# Recognition of a helical surface on an actinomycete secreted protein

A surface that mixes hydrophobic and charged side chains poses a double problem. A partner has to cover the nonpolar groups while leaving nearby charges either solvated or suitably paired. The target here, a secreted protein from Actinomycetes (possibly a single domain of it), presented such a surface to a 67-residue minibinder. All structures and binding effects described here were predicted by computation, not measured.

Target sequence: MDWSTLASTATGGLIGVVSTLTAEWVRSRRDRASADHADRRRLYGEYLAALSRTRSQLRATARDTEAPAGDRSARALSAFHDGGAYELRYQVAVTAPDDVVEASTAAFRTLRDMRDLLQAGAVRTDPAYARLRDRWEDAFAELRARMRRDLGRE

Starting binder sequence: MEEEYLEFLKRNYPDFIAFLRKYQDYSEEEQSAAFEEFARDLVIRRLGLRDPEIIEEMVEFFKRKLI

Modelled complex:
Amino acid sequence: MDWSTLASTATGGLIGVVSTLTAEWVRSRRDRASADHADRRRLYGEYLAALSRTRSQLRATARDTEAPAGDRSARALSAFHDGGAYELRYQVAVTAPDDVVEASTAAFRTLRDMRDLLQAGAVRTDPAYARLRDRWEDAFAELRARMRRDLGRE
Amino acid sequence: MEEEYLEFLKRNYPDFIAFLRKYQDYSEEEQSAAFEEFARDLVIRRLGLRDPEIIEEMVEFFKRKLI
């Protein structure tokens, strides 16, 4: 009798707590999904703009073969600082679908490889730089395509 | 699982961002090594984990996303 009463009370209390937490979790997921979708649209635009700014600065650096090596290194480095690309990539990584995240990683790492090559003294005509340029064109196009697909389906 | 790892990233956004900003000028190899030490310490301190396999799995997941 006493154990039966205690078990019933404990079971009822546990069910009530689980039901409340379940309801709050469902509402939180719905709110997050709606906010995530609207936030992803804005984020994609900002991220693509940041990557484009970084790429443009690296292109200008690669073209300026007569500038001092230290100046070219500093310009390559600042291309990432000015864009905020690390922070925006992080936000993509935690909010976007996996296929978008994969394309983001490919594009971002290609730009970082370009920066590192220019910091090491590479010039626009080096075959290694030309290969990275071609990879960038493909990676950036794929990233845009996956982002449009994500946004257009919803 | 991955959802829990992503929630850890979201909850610890200030720490991860501070690391990324501090180390953005490092080579990929140097970033990766510094990130592993940083992320391992953060996971241990924030979750109290002691299982090295779980800690390593989380660190590798974060590295794939951020490095």

In the starting model, the binder's first helix lay across target Glu87, Tyr90 and Val94. The following loop met target Leu77 and His81, the second helix reached target Arg112, and the C-terminal end touched target Arg89, Ala93 and Asp98. Each mutant was made from the best binder so far, called the current lead.

## The third helix

Mutating arginine 64 to glutamine left predicted binding essentially unaffected. Both side chains only grazed target Arg89, Thr105 and Arg109, which suggested that the charge at this peripheral position mattered little. The starting design remained the lead.

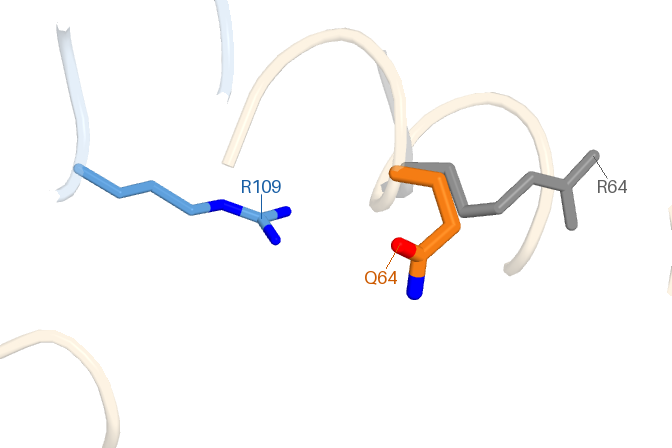
Arginine 64 to glutamine near target Arg109, with the old side chain in gray, the new one in orange and the target in blue. These views use one predicted model apiece and draw its polar contacts as dashes; the text follows the consensus of the predictions, so the two can differ.

The mutant combining alanine 34 to leucine with lysine 65 to arginine had a higher estimated affinity than the current lead. Binder position 34, in the second helix, made no lasting target contact in either form. Lys65 had rested against target Ala93 and formed a salt bridge with target Asp98. Arg65 kept the bridge, hydrogen-bonded to the Ala93 backbone and packed against target Val101, although binder Leu6 and Leu9 lost their packing on target Val94 and Tyr90, respectively.

A guanidinium group can serve a carboxylate and a backbone carbonyl at once, which offered a plausible explanation, but neither mutation was tested alone. Both were carried forward.

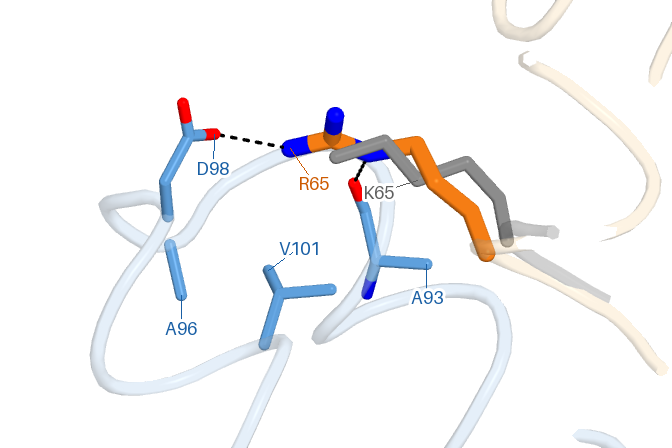
Lysine 65 to arginine, with target Ala93, Ala96, Asp98 and Val101.

## The face of the first helix

Lysine 10 to arginine was examined next, and modelled binding was about the same. Arg10 packed against target Val94 as the lysine had, and added a hydrogen bond to its backbone. That bond may have done little more than replace one to water. The mutation was not retained.

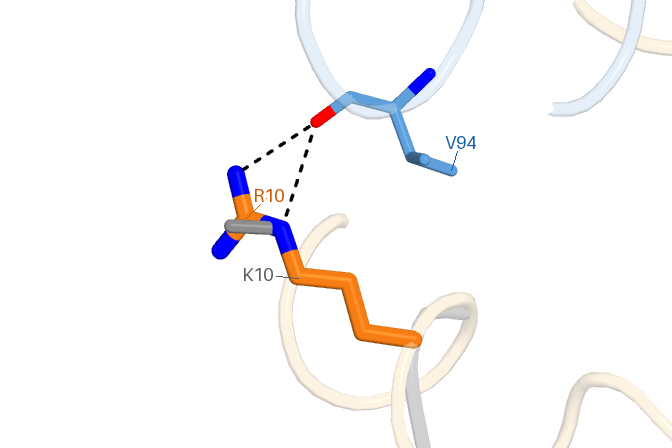
Lysine 10 to arginine beside target Val94.

Carrying isoleucine 17 to leucine and glutamate 30 to lysine, the binder was predicted to bind like the current lead. Leu17 lay against target Glu87, as Ile17 had, while binder position 30 had no steady target contact with either charge. The pair was set aside.

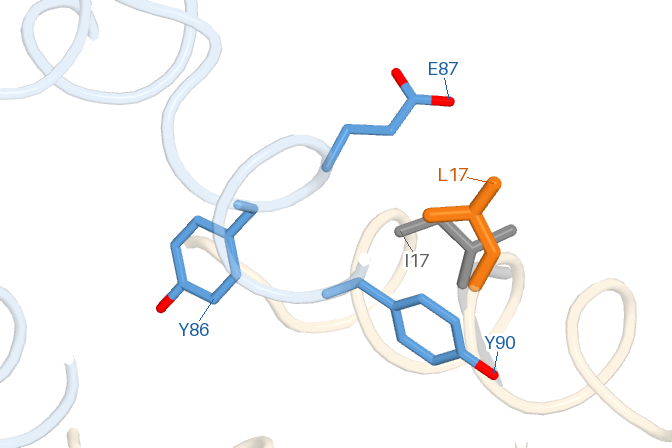
Isoleucine 17 to leucine, with target Tyr86, Glu87 and Tyr90.

Tyrosine 13 to glutamine, on the same helical face, favored binding in the prediction. In the current lead, Tyr13 had packed against target Tyr90. Gln13 preserved that contact and added a hydrogen bond to target Gln91, while binder Leu9 and Ile17 also settled onto Tyr90. The slimmer amide appeared to find a polar partner while leaving its aliphatic neighbors room around the target ring. This mutant became the lead.

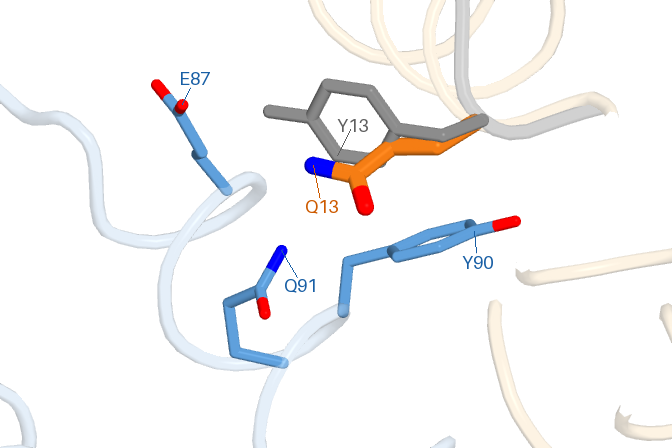
Tyrosine 13 to glutamine, with target Glu87, Tyr90 and Gln91.

## The charged rim

With leucine 6 to valine and aspartate 25 to phenylalanine together, computed affinity fell far below that of the current lead. In the first helix, Val6 packed against target Val94, which Leu6 had only brushed. In the loop, Asp25 had touched target Leu77 and His81 and hydrogen-bonded to the histidine, whereas Phe25 kept only the Leu77 contact. Losing the polar link was a likely cost, though the mutations were not separated. Neither was kept.

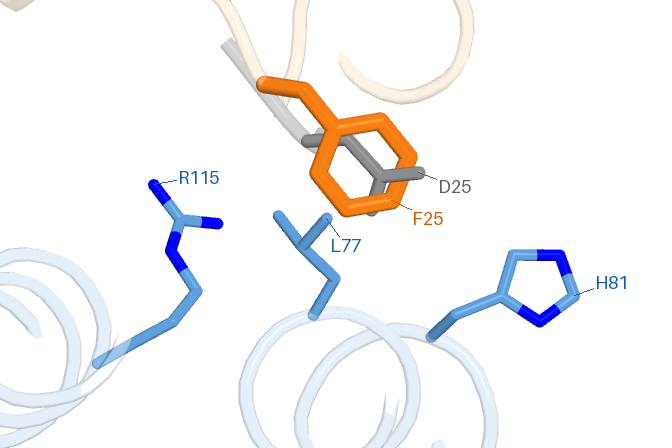
Aspartate 25 to phenylalanine, with target Leu77, His81 and Arg115.

The result of arginine 65 to tryptophan was poorer predicted binding. Trp65 still hydrogen-bonded to the backbone of target Ala93 and packed against target Ala93, Asp98 and Val101, but the salt bridge to Asp98 was gone. Broader packing apparently could not replace the charge pair, and Arg65 stayed.

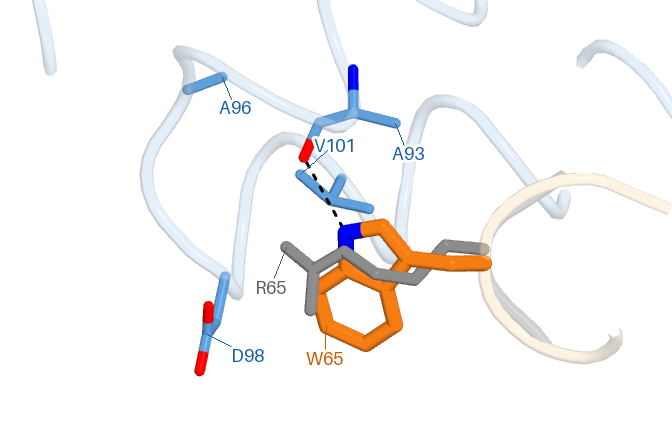
Arginine 65 to tryptophan, with target Ala93, Ala96, Asp98 and Val101.

For leucine 6 to phenylalanine combined with glutamate 28 to asparagine, estimated affinity was far lower than that of the current lead. Phe6 made firmer contact with target Val94 than Leu6 had. Glu28, in the second helix, had packed against target Arg112 and formed a salt bridge with it, despite the like charge of target Asp113 nearby. Asn28 offered Arg112 only a hydrogen bond.

Binder Gln24 and Arg65 gained backbone-mediated hydrogen bonds to target Tyr86 and Ala96, respectively, without rescuing the mutant. The lost salt bridge may have been responsible, but a penalty at position 6 could not be excluded. The lead was unchanged.

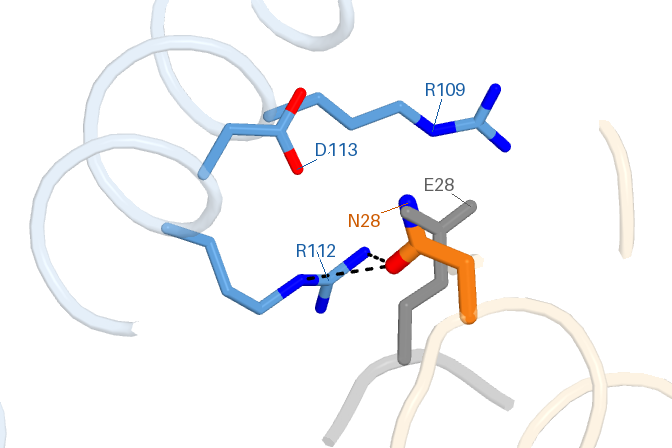
Glutamate 28 to asparagine, with target Arg109, Arg112 and Asp113.

## The patch around target Tyr90

When leucine 9 to tryptophan was examined, modelled binding was greatly diminished. Leu9 had packed against target Tyr90 and Val94, with a backbone hydrogen bond to Tyr90. Trp9 kept these contacts, added a side-chain hydrogen bond to Tyr90 and reached target Ala93. Binder Leu20 and Gln24 also gained contacts, but Gln13 lost its bond to target Gln91. The indole may have disturbed the neighboring fit, at a cost that outweighed the additions. Leu9 was retained.

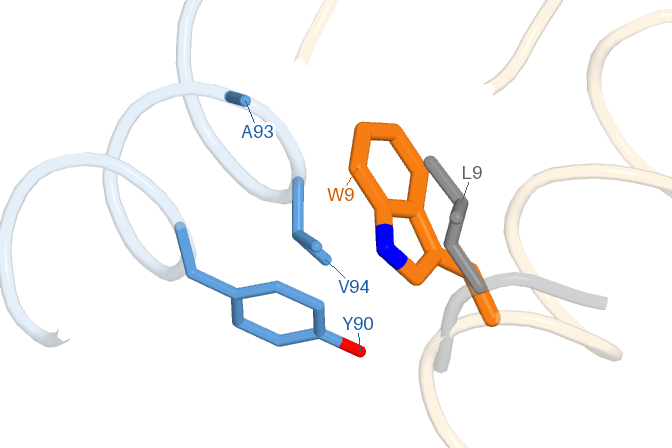
Leucine 9 to tryptophan, with target Tyr90, Ala93 and Val94.

Carrying isoleucine 17 to leucine as its only new mutation, the binder was predicted to bind better than the current lead. Both isomers packed against target Glu87 and Tyr90. Elsewhere, binder Leu20 left target Tyr86 and binder Gln31 lost a hydrogen bond to target Arg112, so the contacts did not explain the gain. The earlier neutral result with Leu17 might have reflected either the accompanying Lys30 or the tyrosine then at position 13. Leu17 was carried forward.

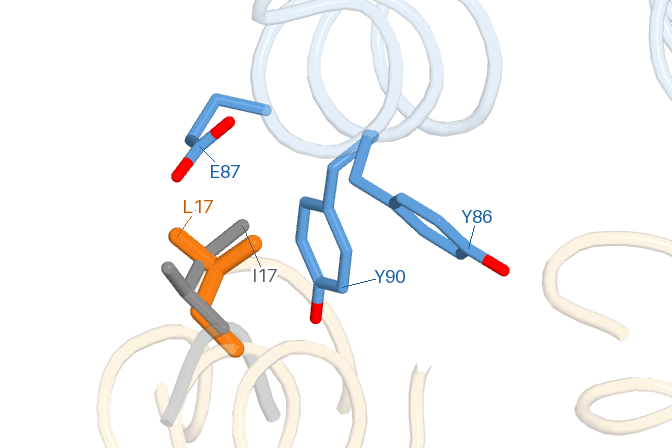
Isoleucine 17 to leucine beside target Tyr86, Glu87 and Tyr90.

## The second helix and the C-terminal end

Valine 43 to isoleucine, within the second helix, had a neutral influence on computed binding. Neither residue made steady contact with the target, so the extra carbon had no evident role at the interface. The lead kept its valine.

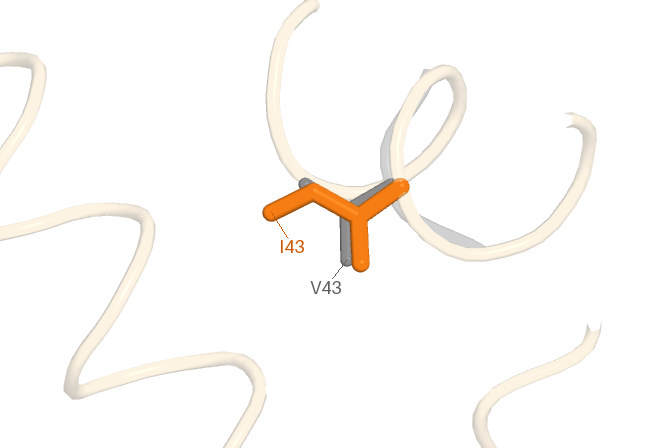
Valine 43 to isoleucine, with no target residue close enough to be drawn.

With glutamine 31 to proline and isoleucine 67 to glutamate, predicted affinity was sharply lowered. Gln31 had skimmed target Tyr86, Arg112 and Arg115, whereas Pro31 held no contact. The backbone hydrogen bond from binder position 67 moved from target Arg112 to Arg109. Binder Glu28 lost its packing and salt bridge with Arg112, and Leu9 its packing on target Tyr90, although binder Leu20 and Arg65 gained contacts.

Proline could have distorted the helix bearing Glu28, or the new carboxylate could have redirected the chain end. The mutant did not distinguish these possibilities and was discarded.

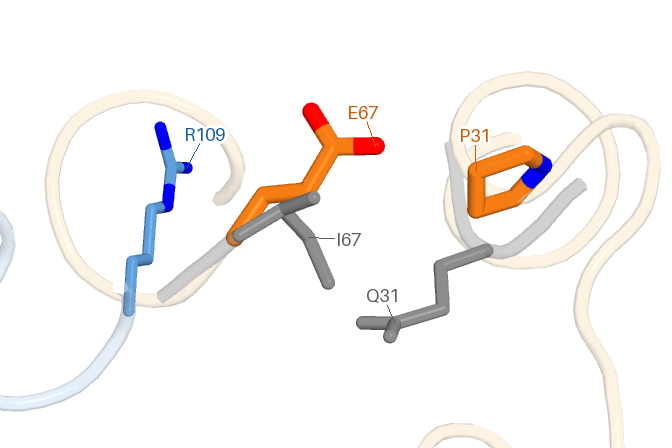
Isoleucine 67 to glutamate and glutamine 31 to proline, with target Arg109 and the old binder laid onto the new pose.

Arginine 64 to lysine left expected binding much as it was. Lys64 lightly touched target Thr105 and Arg109 but no longer Arg89, and binder Leu20 gained packing on target Tyr90. As with glutamine, the position seemed tolerant, and the lead did not change.

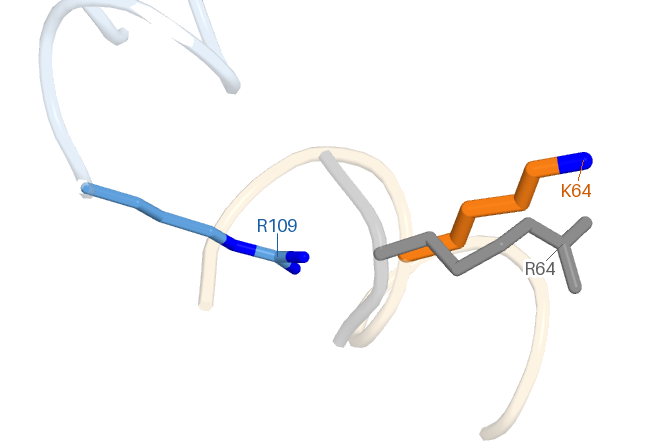
Arginine 64 to lysine near target Arg109.

## Along the target from Glu87 to Val101

The leucine 9 to histidine mutant had an estimated affinity far below that of the current lead. His9 reproduced the leucine's contacts with target Tyr90 and Val94, and binder Leu20, Gln31 and Ile67 gained interactions. As with tryptophan, however, the bond from binder Gln13 to target Gln91 disappeared. Together these results suggested that a flat, nitrogen-bearing ring suited the patch less well than an aliphatic side chain. Leu9 stayed.

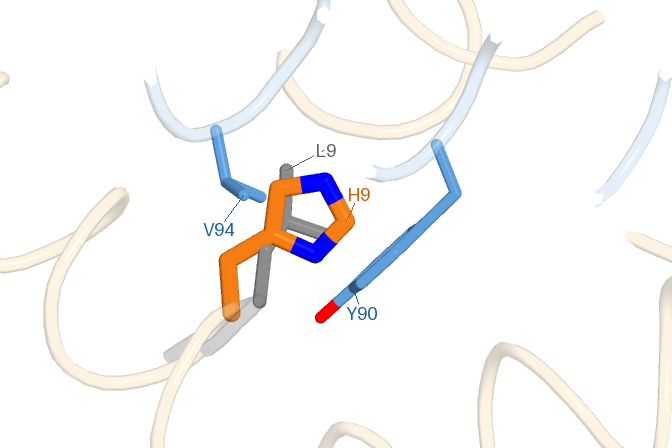
Leucine 9 to histidine, with target Tyr90 and Val94.

Arginine 65 to aspartate was then examined, and it diminished predicted binding. Asp65 still touched target Val101 and made a backbone hydrogen bond to target Arg89, but the Asp98 salt bridge and the bond to the Ala93 backbone were lost. The binder shifted, gaining packing through its Leu6, Leu20 and Asp25. Like the tryptophan mutant, this one pointed to the value of a positive charge opposite target Asp98, and it was not adopted.

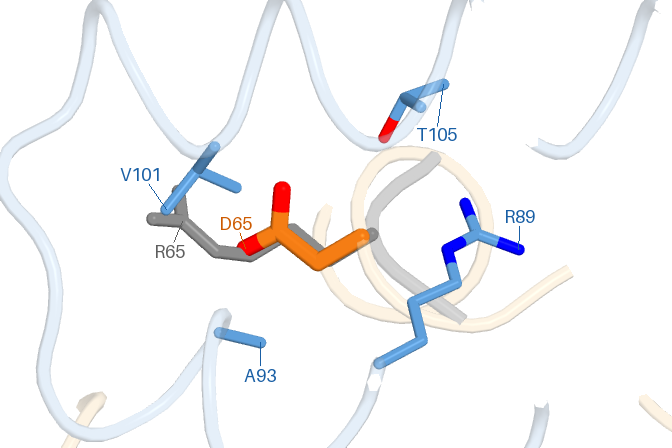
Arginine 65 to aspartate, with target Arg89, Ala93, Val101 and Thr105 and the old binder laid onto the new pose.

Carrying leucine 17 to tyrosine, the binder was predicted to bind far worse than the current lead. Leu17 had fitted against target Glu87 and Tyr90, but the mutant could not be placed reliably on the target, so its contacts were unknown. Crowding by the larger ring was one possible cause. Leu17 was kept.

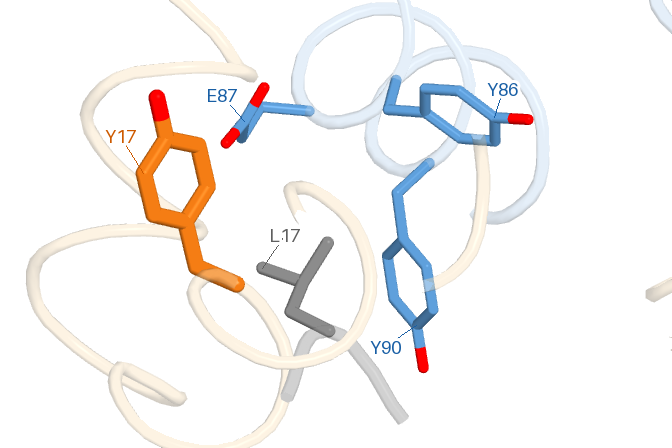
Leucine 17 to tyrosine, with the mutant laid onto the earlier design's pose beside target Tyr86, Glu87 and Tyr90.

## The interface as a whole

The best design combined tyrosine 13 to glutamine, isoleucine 17 to leucine, alanine 34 to leucine and lysine 65 to arginine. It was predicted to bind far better than the starting design, and its interface was modelled with confidence.

Final binder sequence: MEEEYLEFLKRNQPDFLAFLRKYQDYSEEEQSALFEEFARDLVIRRLGLRDPEIIEEMVEFFKRRLI

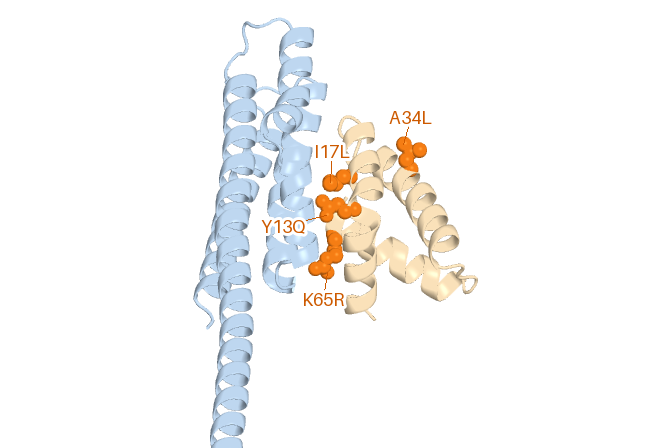
The final complex, with the target in pale blue, the binder in pale orange and the side chains that differ from the start as orange spheres.

Around target Tyr90, the predictions favored leucines at binder positions 9 and 17, with a glutamine at 13 able to reach target Gln91. Binder Phe16 and Leu66 completed this packing, and Arg21 paired with target Glu87, though these were never varied. At binder position 65, the preference was for a long, positive side chain that linked target Asp98 to the Ala93 backbone. Paired mutations gave more tentative support for keeping binder Asp25 opposite target His81 and binder Glu28 opposite target Arg112. The substitutions tried at binder positions 10, 43 and 64 made little predicted difference.

The predictions disfavored aromatic rings at binder positions 9 and 17, loss of the positive charge at 65, and possibly proline at 31 or glutamate at 67. Added contacts alone were a poor guide: the favored binder combined a close nonpolar fit around target Tyr90 with matched polar partners at its edges.